# Antibody substitutions against an N-acetyltransferase domain

The target is an N-acetyltransferase domain-containing protein from Phycisphaerae.

Target sequence: MKPIVVTAEDCYALRSTVLRPNQPKENWTFDTDSDKRALHMALQDDNDDIVAVVSILPETHVDCEGCPWRLRSMAVREDLHGDGLGSMLITAVLGKLNEGVWCTARKHVEGFYLKHGFNTVGKEFMMNNMPHVRMMKLFTPSQNDDA

Starting antibody Fv, with heavy and light chains each numbered sequentially: VH: DVQLQESGPSLVKPSQTLSLTCSVTGDSITSDNWSWIRKFPGNRLEYMGYVTFLGFTVYNPSLKSRISITRDTSKNQYYLDLNSVTTEDTATYYCANEDGEYWGQGTLVTVSA VL: DIVLTQSPATLSVTPGNSVSLSCRASQSISSKLHWYQQKSHESPRLLIKAASERLSGIPSRFSGSGSGTDFTLSINSVETEDFGMYFCQQSYSYPFTFGGGTKLEIK

Predicted structure:
């Protein structure tokens, strides 16, 4: 499997089934999905079925200075958790970014983002009856010199 | 004002690589996604692929083993390489931004022995 | 691949009359359908994006409608400068594809 660029619409099934089950479309689609500086990435299996997705959107947050990009809607099909697919996607995206990126993560996956060089910003908070943390990763130009 | 201009050879021999350059002025190529599109004799258009604002590439599967799109942000240019061409690759080649708002003038490339 | 079928292949019209051009997709593409004009020896020109959004500088006699699988480009009171080829293009899923075109010609 290798990461491919897809449309926002290609991400909808996993956003809906994995991240926002039984929720209306407005809860898993975003105004920035169609911006020309939006990036949507996926992994496909041998049947060309999309099994993992992530989006990079041009959104800022007041607490995440230097981060014009939001990483959003990282989702891996449940039967494939633990196979390194999320790491494959996020590594491909982070390797191409030349500015900072932030996300809002569910608390129980904070460790995944810490492993990929994100740092926690501020205190955890409740969202949709689940603990969340805001996280960011600043751009370090020396890491992109070899790309 | 954004302007695009294709450059490269107008005649390529079969089995060679067709190489084209698109020069972009009036905006940075890191501000948009950039496409190659070709028009065959008989008025059929084909979207060949594009390179994203971050440098990821998307290729038409019919061309995937033969096509390469690259960019040079310091020159504000992006490139098309199409390997192993045949007479079926004779077409007018256009560079354009992904949304189709800006187009080059087009360059006719003939593949002939 | 998503196939776009344009009809008619050729449309002959007297200037001043109105016409409609059809584009039908092989599957639903929501509103991710765009219309281009191409005159002889010119590059394509984007007229309508997202089924109905006319670009700045495009005359108001051009309008687009439709969603899903059936899309229409309408030209009210065709002018002599409007003759040429018209193409639809989808951006719903990759690879992006074009229709086969409609030639608008003087009757």
């Amino acid at each position: 499997m290798k990461p491919i660029v897809v449309t926002a619409e290609d991400c909808y099934a996993l956003r809906s089934t994995v991240l926002r089950p039984n929720q209306p479309k407005e809860n898993w689609t975003f105004d920035t999905d169609s911006d020309k500086r939006a990036l949507h990435m996926a992994l496909q299996d041998d049947n060309d079925d999309i099994v993992a997705v992530v989006s990079i959107l041009p959104e800022t947050h007041v607490d995440c200075e230097g981060c014009p990009w939001r990483l959003r809607s990282m989702a891996v099909r449940e039967d494939l958790h633990g196979d390194g697919l999320g790491s494959m996607l996020i590594t491909a995206v982070l390797g191409k970014l030349n500015e900072g990126v932030w996300c809002t993560a569910r608390k129980h996956v904070e460790g995944f983002y810490l492993k990929h060089g994100f740092n926690t910003v501020g205190k955890e908070f409740m969202m949709n009856n689940m603990p969340h943390v805001r996280m960011m990763k600043l751009f370090t130009p020396s890491q992109n010199d070899d790309a | 004002d954004v302007q695009l201009q294709e450059s490269g050879p107008s005649l390529v021999k079969p089995s060679q690589t067709l190489s084209l350059t698109c020069s972009v002025t009036g905006d940075s190529i890191t501000s948009d996604n950039w496409s190659w599109i070709r028009k065959f004799p008989g008025n059929r258009l084909e979207y060949m692929g594009y390179v994203t604002f971050l440098g990821f590439t998307v290729y038409n599967p019919s061309l995937k083993s033969r096509i390469s799109i690259t960019r040079d942000t310091s020159k504000n240019q992006y490139y098309l390489d199409l390997n192993s061409v045949t007479t079926e690759d004779t077409a007018t080649y256009y560079c354009a931004n992904e949304d189709g708002e800006y187009w080059g003038q087009g360059t006719l490339v003939t593949v002939s022995a | 691949d998503i196939v776009l079928t344009q009809s008619p292949a050729t449309l002959s019209v007297t200037p001043g009359n109105s016409v409609s051009l059809s584009c039908r997709a092989s599957q639903s593409i929501s509103s991710k359908l765009h219309w281009y004009q191409q005159k002889s020896h010119e590059s394509p020109r984007l007229l309508i994006k997202a089924a109905s959004e006319r670009l700045s500088g495009i005359p108001s006699r051009f309008s687009g409608s439709g969603s899903g699988t059936d899309f229409t480009l309408s030209i009210n009171s065709v002018e002599t400068e409007d003759f040429g080829m018209y193409f639809c293009q989808q951006s719903y899923s990759y690879p992006f594809t074009f229709g086969g075109g409609t030639k608008l010609e003087i009757k």

All structures and binding effects described here come from computation, not from experiment.

1. The first candidate makes three substitutions in heavy CDR-H2: T52V, L54F and F56Y. In the starting design, our first parent, T52 rests against target V5, L54 against target L97, and F56 against target V5, L39, M41 and K96. The candidate scores far below the parent and has no reliable bound pose. Extra bulk or a new hydroxyl may fit this largely nonpolar patch poorly.

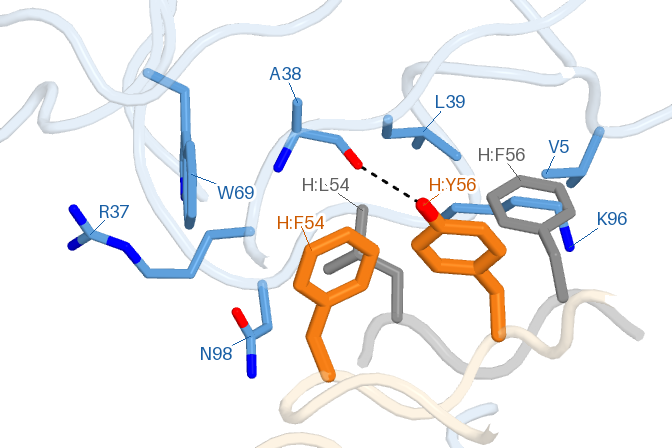
Heavy F56Y and L54F near target V5, L39 and K96, with old side chains gray, new ones orange and target residues blue. Throughout, dashed lines are the polar contacts of just the one model drawn; the discussion ignores those that don't recur across predictions.

2. Next come heavy F56A, heavy N97S and light K32R. Heavy F56 covers the nonpolar patch, heavy N97 grazes target K36, and light K32 forms a salt bridge with target E9. Predicted affinity decreases sharply, and the antibody cannot be placed with confidence. Arginine keeps the positive charge, so the lost phenyl ring is the likelier cause.

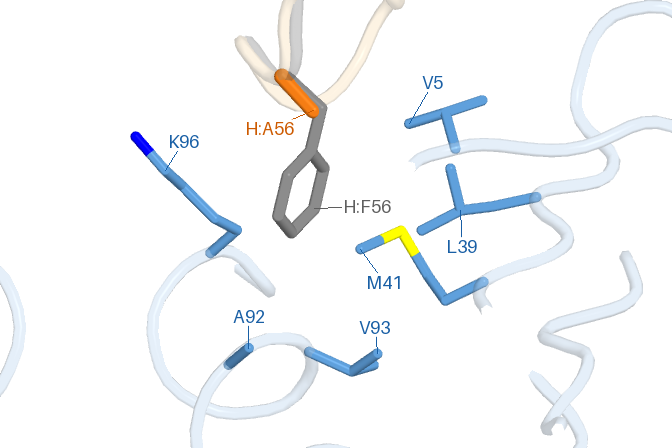
Heavy F56A, overlaid on the parent's pose, with target V5, L39, M41 and K96.

3. Heavy F53Q is paired with heavy F56A. Both rings pack on target L39, and F53 also meets target R37, A38 and W69. The pair is expected to hurt greatly. No dependable pose emerges, plausibly because a polar amide and a methyl group cannot replace two broad hydrophobic surfaces.

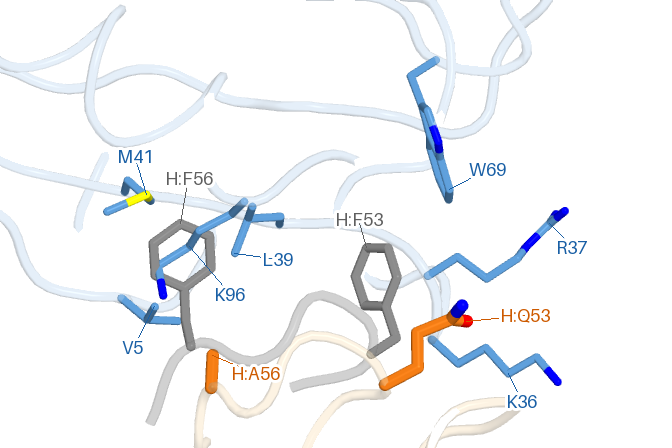
Heavy F53Q and F56A with target V5, R37, L39, M41 and W69.

4. This candidate combines heavy D32Y, heavy G55W and light K32S. Heavy D32, in CDR-H1, forms a salt bridge with target K36, heavy G55 brushes target K96, and light K32 pairs with target E9. It scores well below the parent, with its placement unresolved. Losing both charge pairs could explain this, as could crowding from tryptophan.

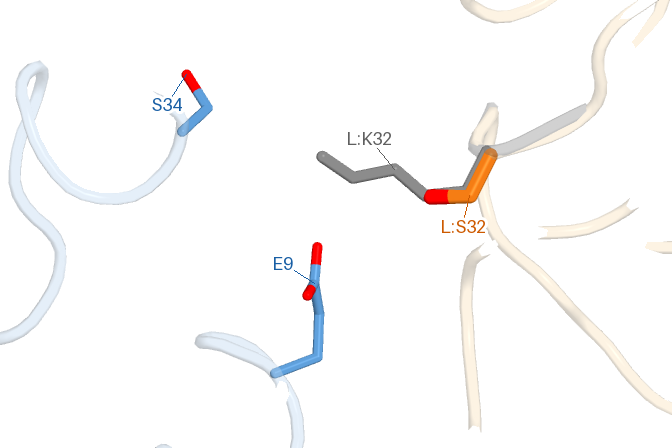
Light K32S, overlaid on the parent's pose, with target E9 and S34.

5. Heavy D32R and D99E alter two aspartates near target K36: D32 bridges to it, while D99, in CDR-H3, only skims it. Predicted affinity decreases steeply, leaving no trustworthy pose. Arginine probably turns attraction to the lysine into repulsion, although the longer glutamate may contribute.

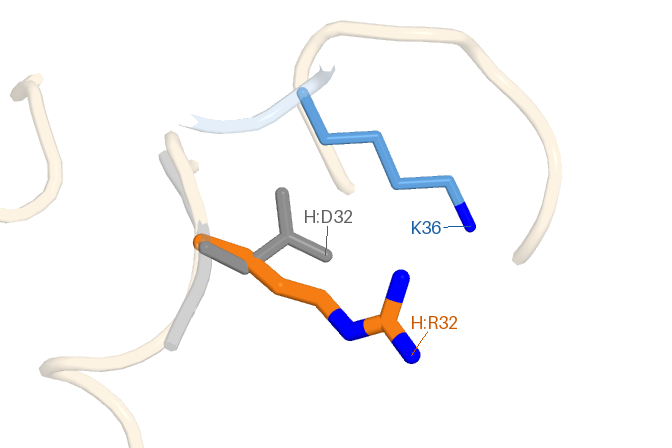
Heavy D32R beside target K36.

6. Heavy S31P changes a residue lightly touching target K36 and R37, and heavy L54D changes the partner of target L97. Together they are expected to hurt badly, and the binding geometry is uncertain. A carboxylate is a poor neighbor for leucine, and proline may distort CDR-H1.

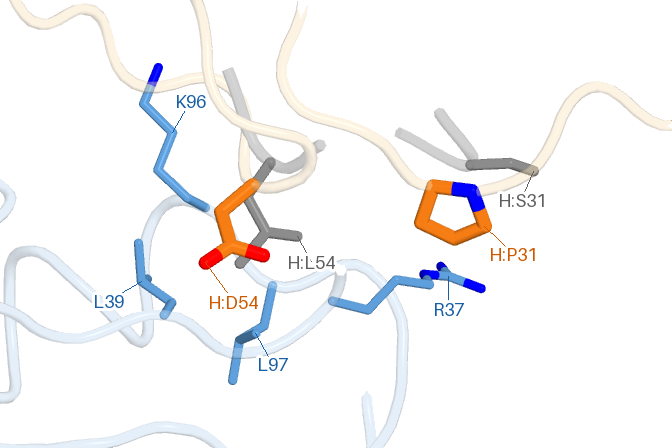
Heavy L54D and S31P, overlaid on the parent's pose, with target R37, K96 and L97.

7. Here the substitutions are heavy N33F, T52S and F53L. N33 hydrogen-bonds to the backbone of target K36, T52 contacts target V5, and F53 lies against target R37, A38, L39 and W69. The result scores far below the parent and lacks a convincing pose. Phenylalanine's side chain cannot make that hydrogen bond, and the two smaller residues probably loosen the packing.

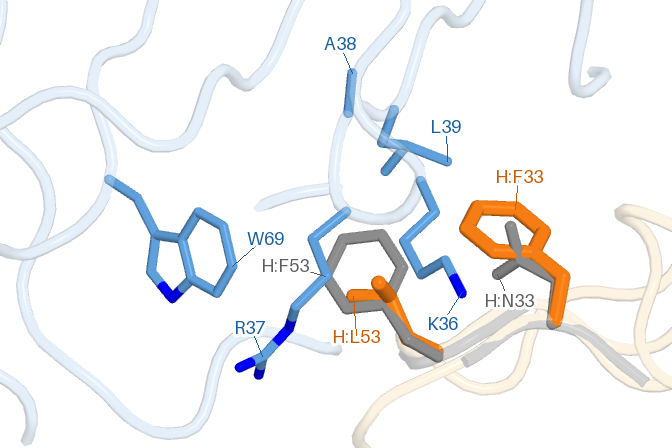
Heavy F53L and N33F, overlaid on the parent's pose, with target K36, R37, L39 and W69.

8. Heavy E98A accompanies light Y92F. Heavy E98 has no persistent target contact, while light Y92, in CDR-L3, packs on target E9 and hydrogen-bonds through its backbone to target T7. Predicted affinity increases, and this candidate becomes the parent. Light F92 keeps both interactions, so the hydroxyl seems dispensable, and heavy A98 remains out of contact. Light F96 now packs on target T7, which may account for the gain, but neither substitution can be credited alone.

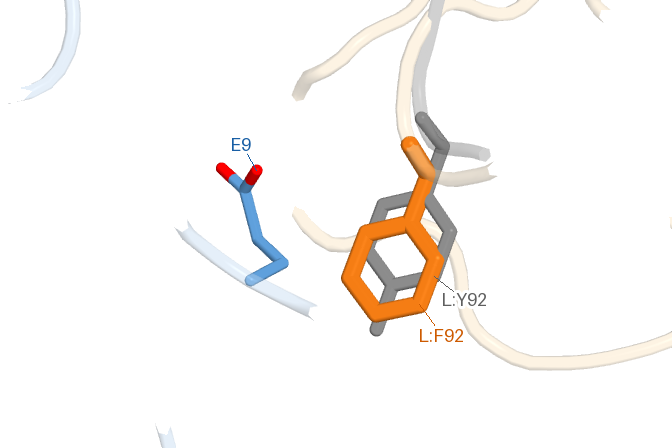
Light Y92F beside target E9.

9. Heavy N33Y, F53L and D99E come next. N33 binds the backbone of target K36, F53 reaches target L39 and W69, and in this parent D99 forms a salt bridge with target K36. The combination is expected to hurt substantially, and no clear pose is found. As in candidate 7, an aromatic at heavy 33 accompanies leucine at heavy 53, so their effects cannot be separated.

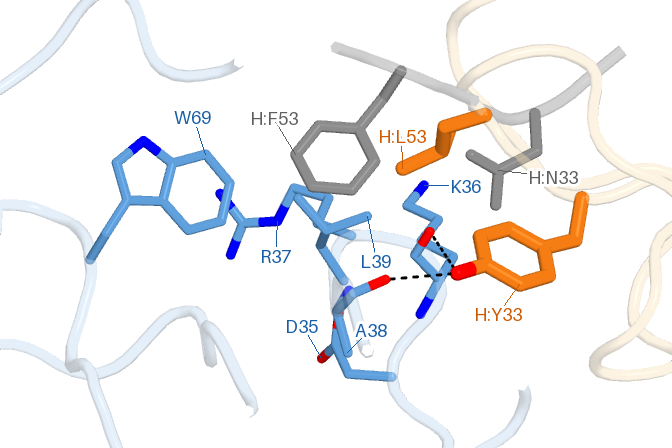
Heavy F53L and N33Y with target K36, R37, L39 and W69.

10. Heavy F56Q replaces the ring over target V5, L39 and M41, and heavy E101Q neutralizes another salt-bridge partner of target K36. This candidate scores far below the parent, without a settled pose. Nonpolar packing and charge pairing probably both suffer.

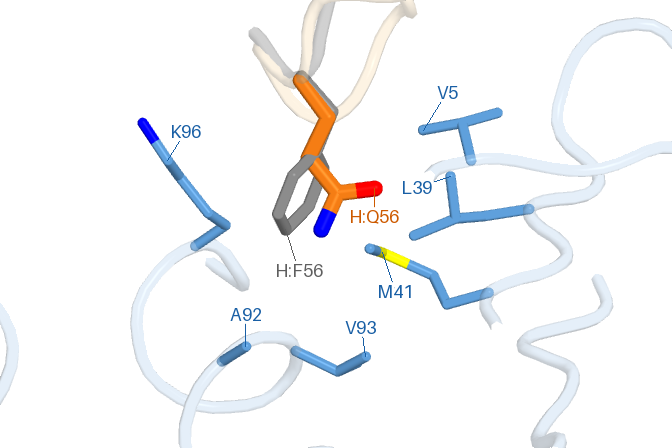
Heavy F56Q, overlaid on the parent's pose, with target V5, L39, M41 and K96.

11. Heavy N97L and D99N both fall in CDR-H3, where N97 sits at the edge of target K36 and D99 pairs with its charge. Predicted affinity decreases markedly, and the modelled complex is unreliable. Asparagine resembles aspartate in size but is neutral, suggesting that charge matters, though leucine could also disturb the loop.

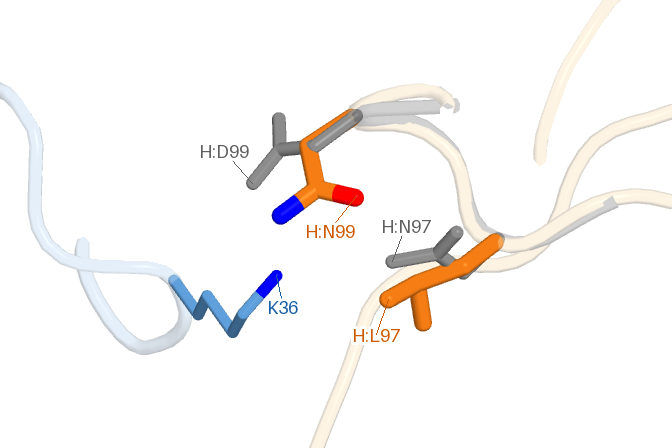
Heavy D99N and N97L, overlaid on the parent's pose, with target K36.

12. Light F92D, S93D and Y94D put three aspartates in CDR-L3. In the parent, F92 engages target T7 and E9, S93 grazes target T7 and D10, and Y94 packs on target V5, V6 and T7. The set is expected to hurt severely. Light D92 only brushes target T7, light D93 has no stable contact, and light D94 just reaches target V5. The heavy D99 salt bridge and light F96 packing also disappear. Repulsion from target E9 and D10 likely compounds the loss of the rings.

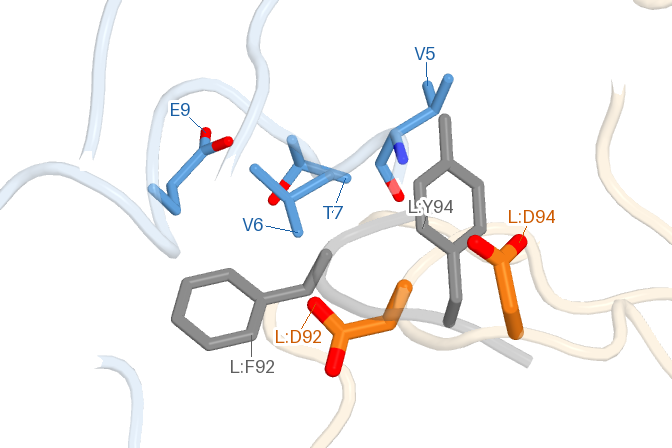
Light F92D and Y94D with target V5, V6, T7 and E9.

13. Heavy D32G removes a side chain paired with target K36, and light Y94F takes the hydroxyl off the ring lying along target V5, V6 and T7. The candidate scores far below the parent and finds no credible pose. The missing salt bridge, perhaps with added loop flexibility, is the more plausible cause.

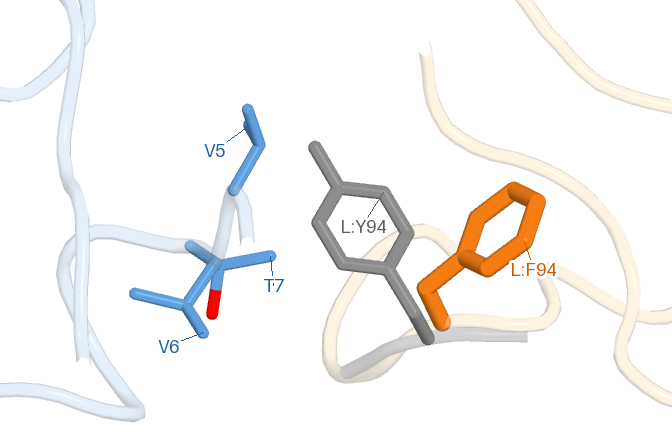
Light Y94F with target V5, V6 and T7.

14. Light Y94F returns, now with heavy A98R and light S31N. Light Y94 packs on target V5, V6 and T7, whereas the other two positions make no lasting contact. This candidate scores above the parent and replaces it. Light F94 only grazes target T7, heavy R98 lightly touches target D35 and K36, and light N31 stays out of contact. Light S93 gains a hydrogen bond to target D10, a possible source of the improvement, though the contacts do not show which substitution is responsible. Since light Y94F is tolerated here, heavy D32G looks the likelier problem in candidate 13.

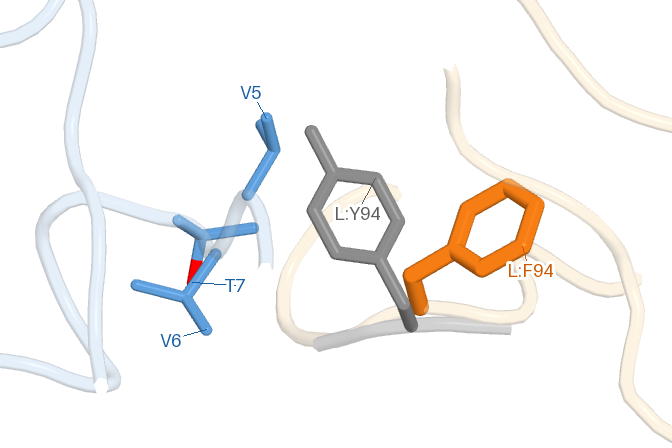
Light Y94F with target V5, V6 and T7.

Candidate 14 is the best overall. It carries heavy E98R and light S31N, Y92F and Y94F relative to the start, scores far above that design, and has a confidently predicted interface.

Final sequence: VH: DVQLQESGPSLVKPSQTLSLTCSVTGDSITSDNWSWIRKFPGNRLEYMGYVTFLGFTVYNPSLKSRISITRDTSKNQYYLDLNSVTTEDTATYYCANRDGEYWGQGTLVTVSA VL: DIVLTQSPATLSVTPGNSVSLSCRASQSISNKLHWYQQKSHESPRLLIKAASERLSGIPSRFSGSGSGTDFTLSINSVETEDFGMYFCQQSFSFPFTFGGGTKLEIK

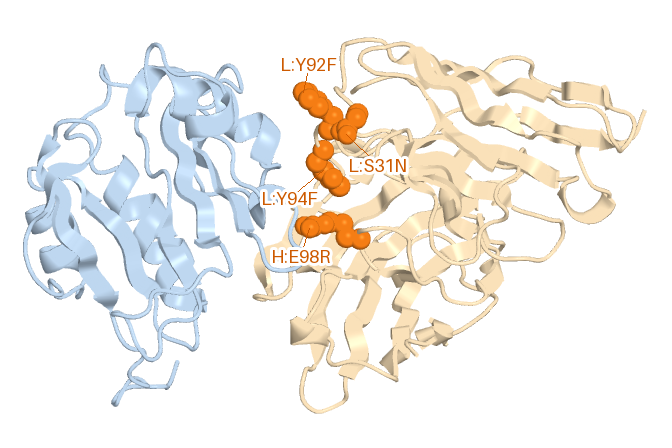
The final complex, with the target pale blue, the antibody pale orange and side chains that differ from the start as orange spheres.

What does this target want? Every candidate changes several residues, so preferences at single positions are inferences. The predictions favor phenylalanines at heavy 53 and 56 over the target's strand residues L39, M41 and W69, with heavy L54 against target L97 and heavy T52 and V58 against target V5. Around the target's loop residue K36, they favor acids at heavy 32, 99 and 101, plus heavy N33 to bind its backbone.

On the light chain, they favor a positive K32 and an aromatic at 92 against the target's helical E9, a small polar S93 for target D10, and F96 against target T7. Heavy 98 and light 31 and 94 appear to allow some variation. The predictions disfavor shrinking the CDR-H2 rings or making them polar, removing or reversing the charges around target K36, and clustering acids in CDR-L3 near target E9 and D10.